Designing a minibinder against a putative pre-16S rRNA nuclease

One arginine stands out on this putative pre-16S rRNA nuclease from bacteria. It sits on a helix at one end of the binding site, facing the acidic N-terminus of a 67-residue minibinder with two helices. Every structure and outcome here is a computational prediction, and none comes from an assay.

Target sequence: MPAYTGRVLGIDYGDTRTGLAISDVTGFLASGIGTIEAAGDRALIRKIKEEIEARGVGLVVVGDPINMNGTRGPRSEKARAFAEKLHAATGLPVVLEDERCTTMSAHAILDETDTRRKKRKAVIDTLSAQIILQNFLDRIKRQ

Starting binder: DDEEKEVFSIAIYLMNRMIESFEEELREYREKSSSSSSSSDEYFAEVFSAFAEAFSSNLKLLKEFLQ

In silico complex, binder last:
Amino acid sequence: MPAYTGRVLGIDYGDTRTGLAISDVTGFLASGIGTIEAAGDRALIRKIKEEIEARGVGLVVVGDPINMNGTRGPRSEKARAFAEKLHAATGLPVVLEDERCTTMSAHAILDETDTRRKKRKAVIDTLSAQIILQNFLDRIKRQ
Amino acid sequence: DDEEKEVFSIAIYLMNRMIESFEEELREYREKSSSSSSSSDEYFAEVFSAFAEAFSSNLKLLKEFLQ
């Protein structure tokens, strides 16, 4: 676990929508802070850097959607590549949180194009980031 | 609606986790206050503030989902 100071930012990375969560200053609770829609990683990272500066973030946690059998699928490969880009762009430690160990998953299948469902998908992605970050905070507290 | 059931389940899970984490921090606060006075009160205020913010944020997300 890398050394850090400041708040922890949790990220549920996605090609279209990326959910964000933030820890409190003492590092025991995660809360959702929204969802970013960006065309490509460069635009996404720029917006994330704004949040990092505004909130005093010292550590970033990116969810790793590894397959249940332990292999890395396309989603895990993309999340890992994104985490590397984010570290290079921010200079902050970026860690991956194994999503197989969560007791709750927020990713529901939302296949609808309904405008109401688009807003609901954003809430679900925000909650997913909150779960990822909370599981990380709980795990490091036990260590 | 299946989406609503899933979101409510997630929100309840997160609220329970917030309560559990808050209770654990309160136990740690009591241990710290037996060895310190003024810094323990500031720690408790931060813990309570964090709980209030996280809980309010979760309720706001539920309100947004239902609209």

That arginine is the target's R120. Each trial swaps one or two binder residues and is compared with the current lead, the best design so far.

1. Problem: True or false: L14->H with F51->I changes predicted binding very little. Solution: False; predicted binding deteriorates sharply. In the starting binder, L14 on helix 1 rests against target Q130 and I131, while F51 on helix 2 meets target L29. The variant has no reliable placement. Disturbing these greasy contacts is a likely cause, but the trial cannot divide the blame.

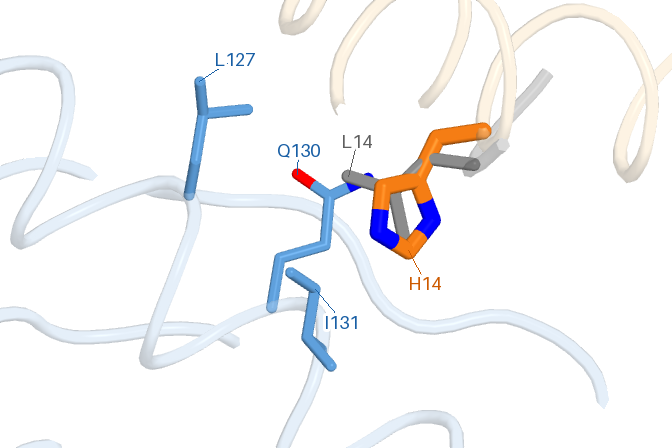
L14->H beside target L127, Q130 and I131, with the old side chain gray, the new one orange and target residues blue. In every panel, a dashed line is a polar contact in that particular model; some don't hold up in repeat predictions, and the text doesn't count them.

2. Problem: In the model, does A54->P tighten or loosen the complex? Solution: It loosens it greatly. Binder A54 lies against target L29, and with proline there the binder finds no convincing pose. Proline lacks the backbone NH needed for helical hydrogen bonding, so it probably distorts helix 2.

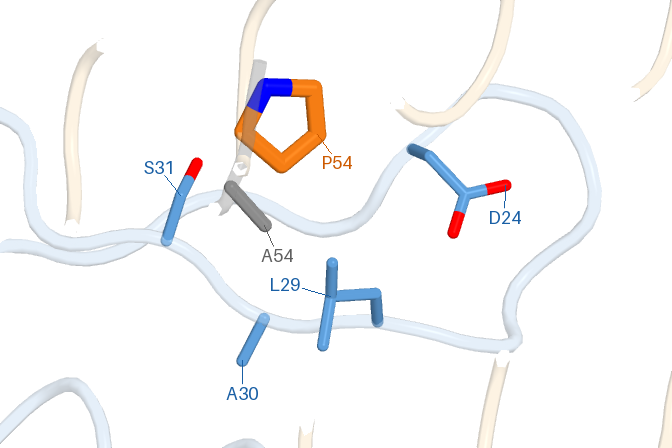
A54->P near target D24, L29, A30 and S31.

3. Problem: Can I order F51->P with S57->R without worrying about losing binding? Solution: No, the model predicts a steep drop. Binder F51 touches target L29, and binder S57 hydrogen bonds to the backbone of target G32. The variant's position is uncertain. Proline may kink the helix, arginine may be too long for serine's spot, or both.

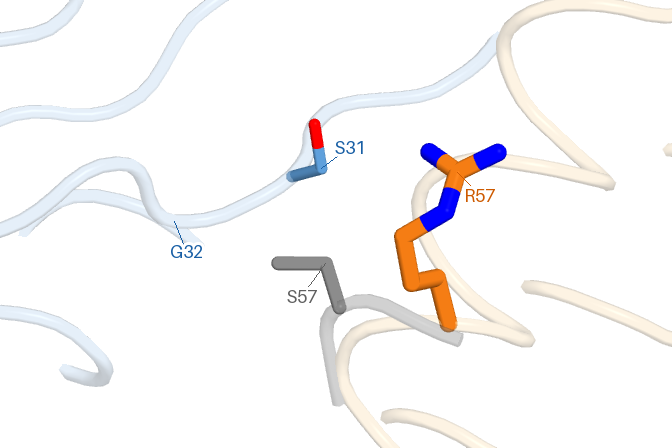
S57->R near target S31 and G32, with the variant laid onto the earlier design's pose.

4. Problem: True or false: L14->K makes little difference to predicted binding. Solution: False; predicted binding weakens. Leucine gives target Q130 and I131 a nonpolar neighbor, whereas the lysine variant does not dock convincingly. Lysine's charged tip prefers water, and burying it here is probably costly.

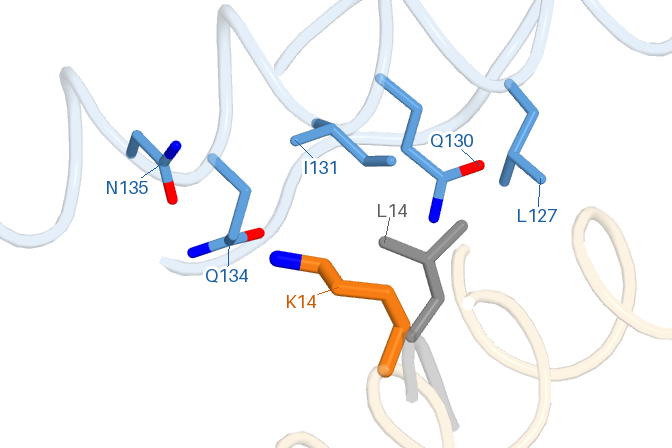
L14->K among target L127, Q130, I131, Q134 and N135.

5. Problem: Does D1->E tighten or loosen the modelled complex? Solution: It loosens it. Binder D1, in the N-terminal loop, forms a salt bridge with target R120, and the variant has no dependable pose. Glutamate keeps the charge and adds only one carbon, so the contacts do not explain the loss.

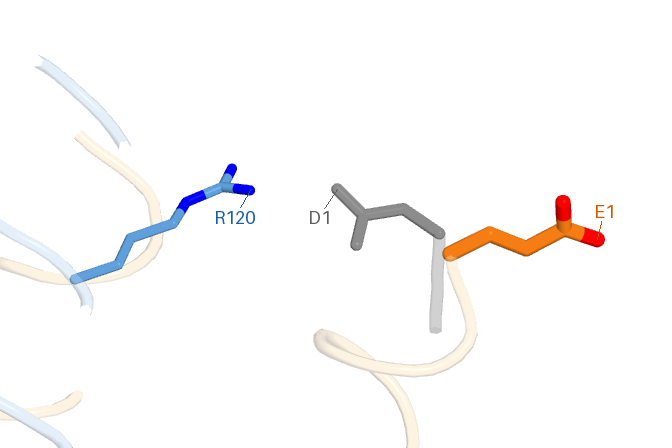
D1->E beside target R120.

6. Problem: Can I order Y13->V with N58->D and expect to keep binding? Solution: No, predicted binding falls a long way. Binder Y13 hydrogen bonds to target T103 and leans on M104, while binder N58 only grazes target Q130. The model cannot place the variant with confidence. Valine's shorter reach or aspartate's new charge could be responsible.

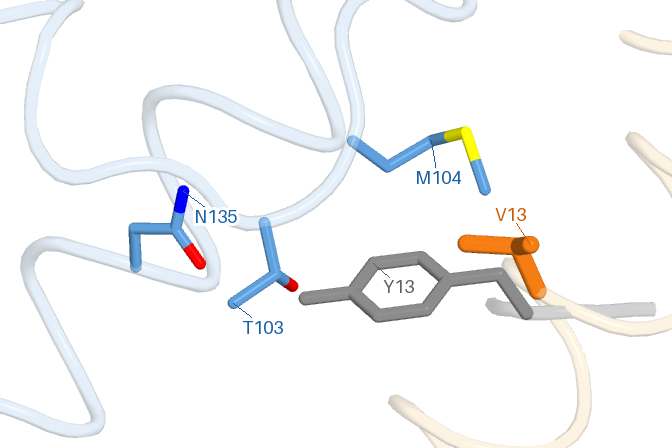
Y13->V near target T103, M104 and N135, with the variant laid onto the earlier design's pose.

7. Problem: True or false: D1->W with E4->D leaves predicted binding much as it is. Solution: True, and the starting binder stays the current lead. Both original residues pair with target R120. D4 keeps its salt bridge, but W1 finds no lasting partner. Binder E3 also lets go of R120, and binder A50 of target F28. The arginine apparently does not need the whole acidic cluster.

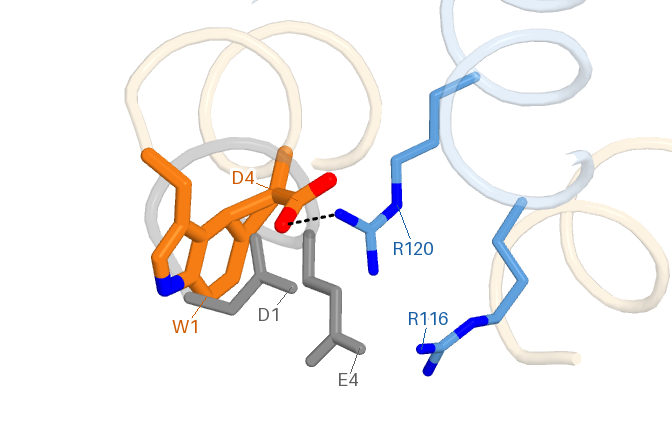
E4->D and D1->W near target R116 and R120.

8. Problem: In the model, does M18->F with V47->I tighten or loosen the complex? Solution: It loosens it severely. Binder M18 and V47 touch L29 and F28, respectively, on a target loop, and the variant has no trustworthy pose. Both replacements are hydrophobic but bulkier, so crowding by either is plausible.

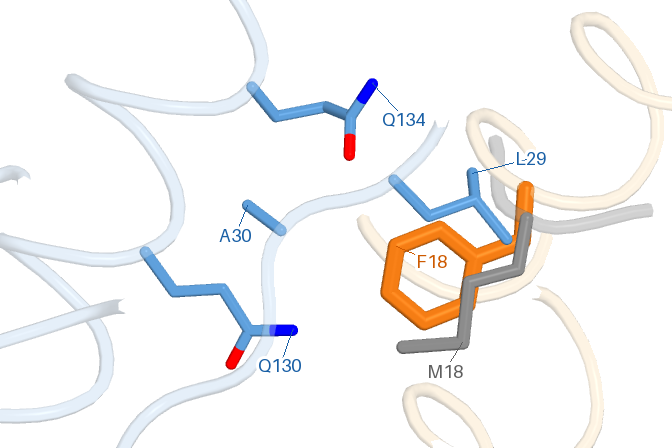
M18->F near target L29, A30, Q130 and Q134.

9. Problem: Can I order E6->M without risking binding? Solution: Yes, predicted binding improves, and this becomes the current lead. On helix 1, E6 merely brushes target S105 and A108, whereas M6 settles against target A106. Binder F65 also reaches target I124, though binder A50 leaves target F28. An uncharged, flexible chain probably suits the alanine's methyl group better than a carboxylate does.

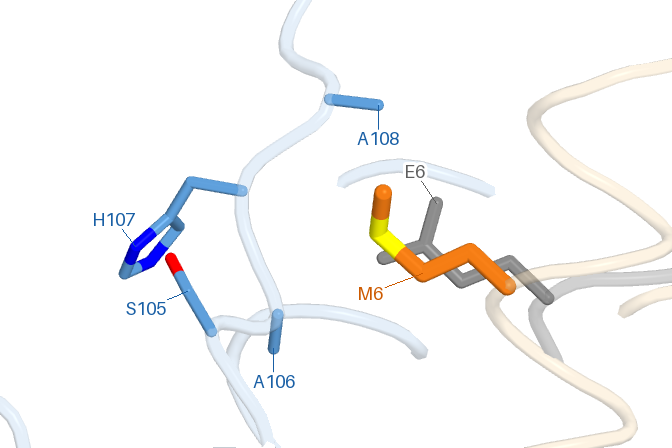
E6->M beside target S105, A106, H107 and A108.

10. Problem: True or false: I10->V with Y13->F hardly alters predicted binding. Solution: True, and the current lead stays. Binder I10 touches target M104, A106, L127 and I131; the smaller valine keeps only L127 and I131. Binder M6 also loses target A106. F13 meets target M104 just as tyrosine does, suggesting that the hydroxyl is dispensable in this design.

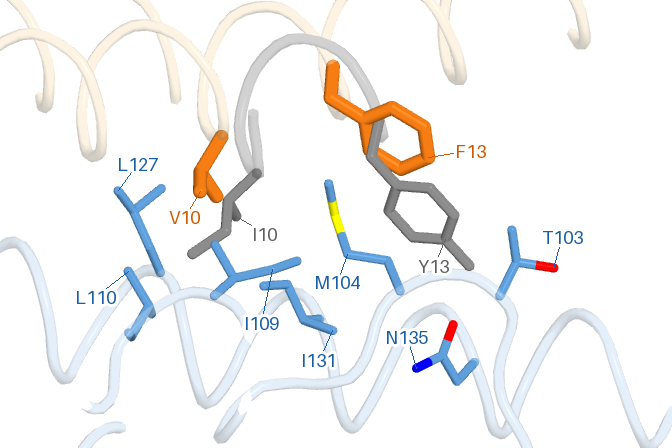
I10->V and Y13->F among target T103, M104, I109, L110, L127, I131 and N135.

11. Problem: Does L14->H on its own tighten or loosen the modelled complex? Solution: It loosens it greatly. Leucine's fit against target Q130 and I131 gives way to an uncertain pose, so histidine needs no help from F51->I to do harm. Together with the lysine result, this suggests that position 14 needs a nonpolar side chain.

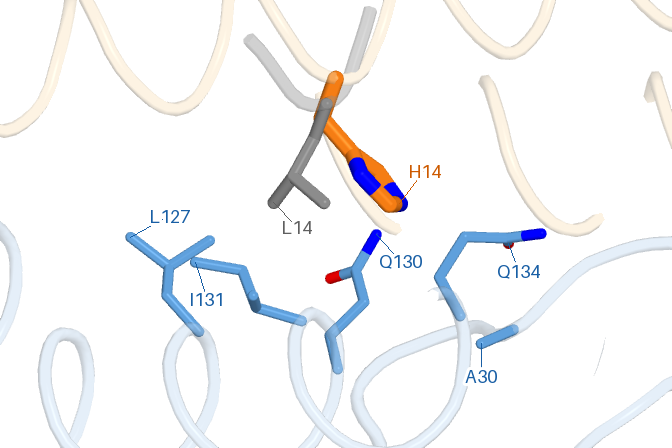
L14->H among target A30, L127, Q130, I131 and Q134.

12. Problem: Can I order I10->M with R17->K without fear of losing binding? Solution: Yes, the model predicts a gain, and both swaps join the current lead. M10 keeps target M104, L127 and I131, and trades A106 for I124 and S128. K17 repeats arginine's contact with target Q134, hydrogen bond to N135 and salt bridge with D138. Binder Y13 gains target I131 and N135, while target I124 picks up binder E3 and loses F65. Methionine's reach may be what helps, but neither swap is tested alone.

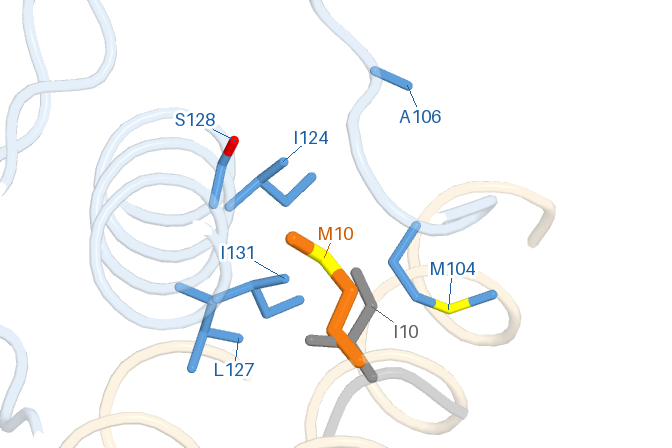
I10->M among target M104, A106, I124, L127, S128 and I131.

13. Problem: True or false: A54->S with N58->T changes predicted binding very little. Solution: False; predicted binding improves, and the pair is carried forward. S54 keeps alanine's contact with target L29 and adds a hydrogen bond to the backbone of target A30. Binder N58 by now hydrogen bonds to target Q130, and T58 does too. Serine's small hydroxyl is an appealing explanation, though threonine may contribute.

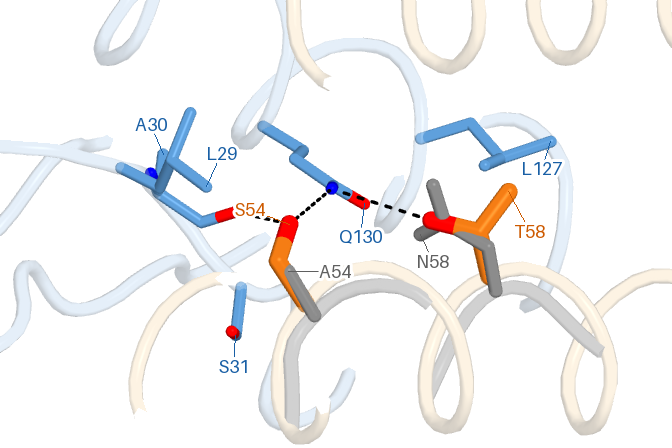
A54->S and N58->T near target L29, A30, S31, L127 and Q130.

14. Problem: In the model, does E4->L with E25->R tighten or loosen the complex? Solution: Neither, and the current lead stays. L4 gives up the salt bridge with target R120. R25 still touches target F28 but cannot pair with K141 as glutamate does. Binder S21 moves from target F28 to L29, while binder V47 loses F28 and F51 loses L29. The lost salt bridges lie at the ends of the site, where water may blunt their value.

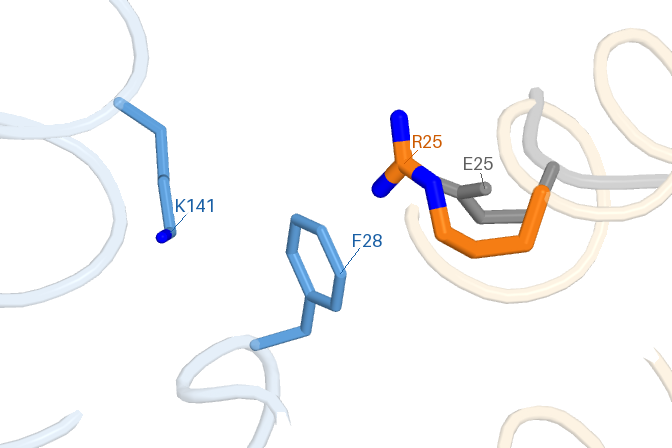
E25->R beside target F28 and K141.

15. Problem: Can I order A11->V with E46->K without giving up binding? Solution: Yes, predicted binding strengthens, making this the current lead. Binder A11 has no regular partner, but V11 reaches target L127. E46 only skims target V25 and T26, whereas K46 lies against T26. Binder E53 also gains a salt bridge with target R7. Both swaps appear to fill out underused positions, and their shares of the gain are unknown.

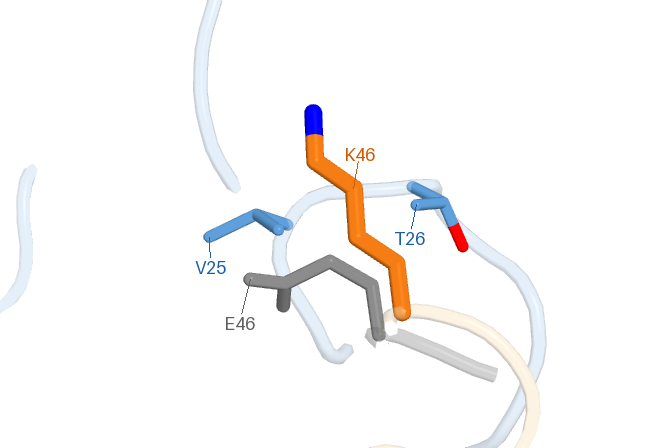
E46->K beside target V25 and T26.

16. Problem: True or false: M10->Y with V11->W barely shifts predicted binding. Solution: False; predicted binding deteriorates greatly. Y10 touches the same target residues as methionine: M104, L127, S128 and I131. W11 loses valine's contact with target L127 and finds no replacement. That alone hardly explains so large a drop, and one or both rigid rings may fit poorly.

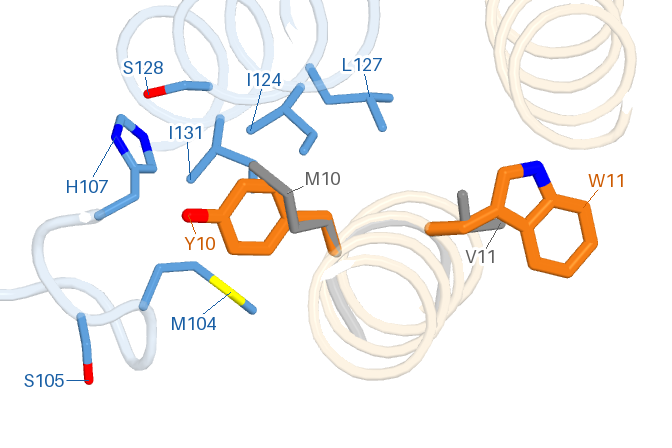
M10->Y and V11->W near target M104, S105, H107, I124, L127, S128 and I131.

17. Problem: Does D1->N with S54->D tighten or loosen the modelled complex? Solution: It loosens it a great deal. N1 loses the salt bridge to target R120. D54 stays against target L29 but trades the A30 backbone bond for hydrogen bonds to target S31 and Q130. Binder K17, E53 and S57 lose their links to target Q134, R7 and G32, respectively, despite new contacts for binder M6 and F65. A partly buried charge at position 54 may be to blame, though D1->N cannot be cleared.

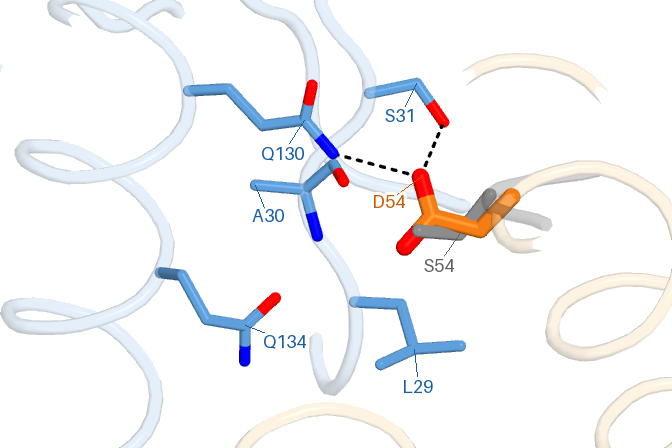
S54->D among target L29, A30, S31, Q130 and Q134.

18. Problem: Can I order E3->D with S36->D without worrying about binding? Solution: Yes, predicted binding holds steady, and the current lead stays. Binder E3 forms salt bridges with target R120 and K121 and touches I124; the shorter D3 loses only R120, which has other acidic neighbors. Position 36, in the binder's connecting loop, has no lasting target contact either way.

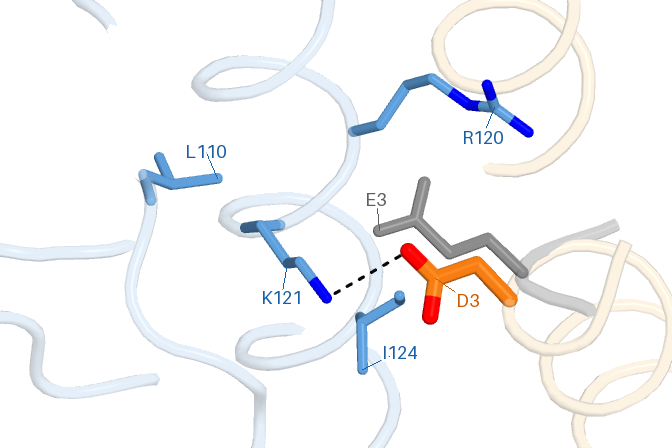
E3->D near target L110, R120, K121 and I124.

19. Problem: True or false: S21->T has little effect on predicted binding. Solution: True, so the swap is not kept. On helix 1, serine touches target F28, and threonine touches both F28 and L29. The extra methyl group seems to fit without adding much.

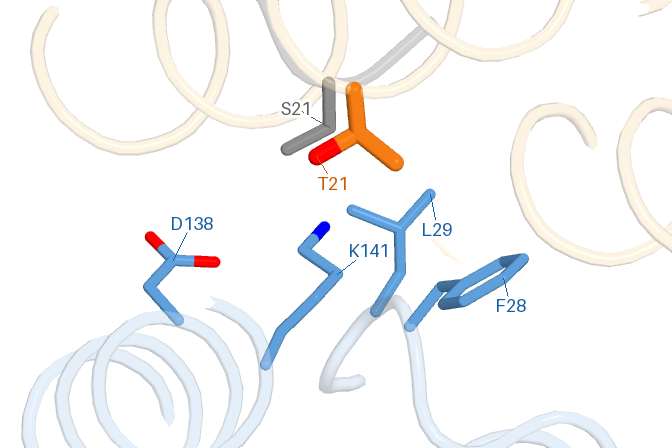
S21->T near target F28, L29, D138 and K141.

The best design comes from trial 15 and carries E6->M, I10->M, A11->V, R17->K, E46->K, A54->S and N58->T. It is predicted to bind far better than the starting binder, with a confidently modelled interface.

Final binder: DDEEKMVFSMVIYLMNKMIESFEEELREYREKSSSSSSSSDEYFAKVFSAFAESFSSTLKLLKEFLQ

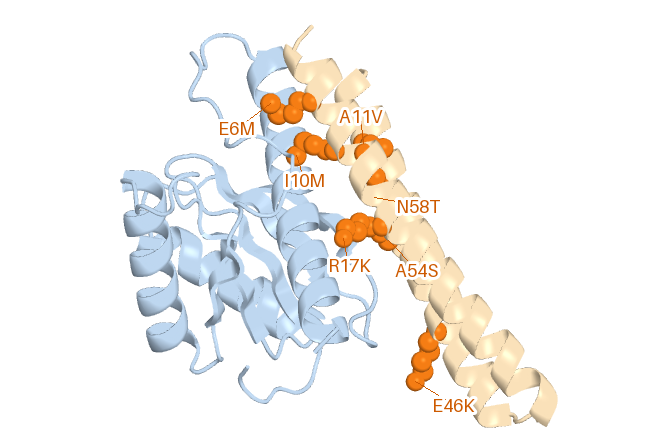
The whole final complex, with the target pale blue, the binder pale orange and side chains that differ from the start as orange spheres.

So what does this target want? The predictions favor nonpolar side chains of moderate size against its helical face around L127 and I131: binder M10, V11 and L14, joined by L61 from helix 2. Beside them they favor an aromatic ring at binder position 13, a positive charge at 17 for target D138, and methionine over glutamate at 6. Binder M18, V47 and F51 cover the target's F28 and L29.

Along helix 2, the predictions favor small, neutral hydrogen bonders: S54 and S57 for the target backbone at A30 and G32, and T58 for target Q130. Acidic binder residues complement target R120, K121 and K141, though several of these pairings can go at little predicted cost.

The clearest things to avoid are histidine or lysine at binder position 14 and proline within helix 2, and even glutamate at position 1 lowers predicted binding. Large rings at 10, 11 or 18 and aspartate at 54 or 58 also look risky, although each is tested only alongside another swap.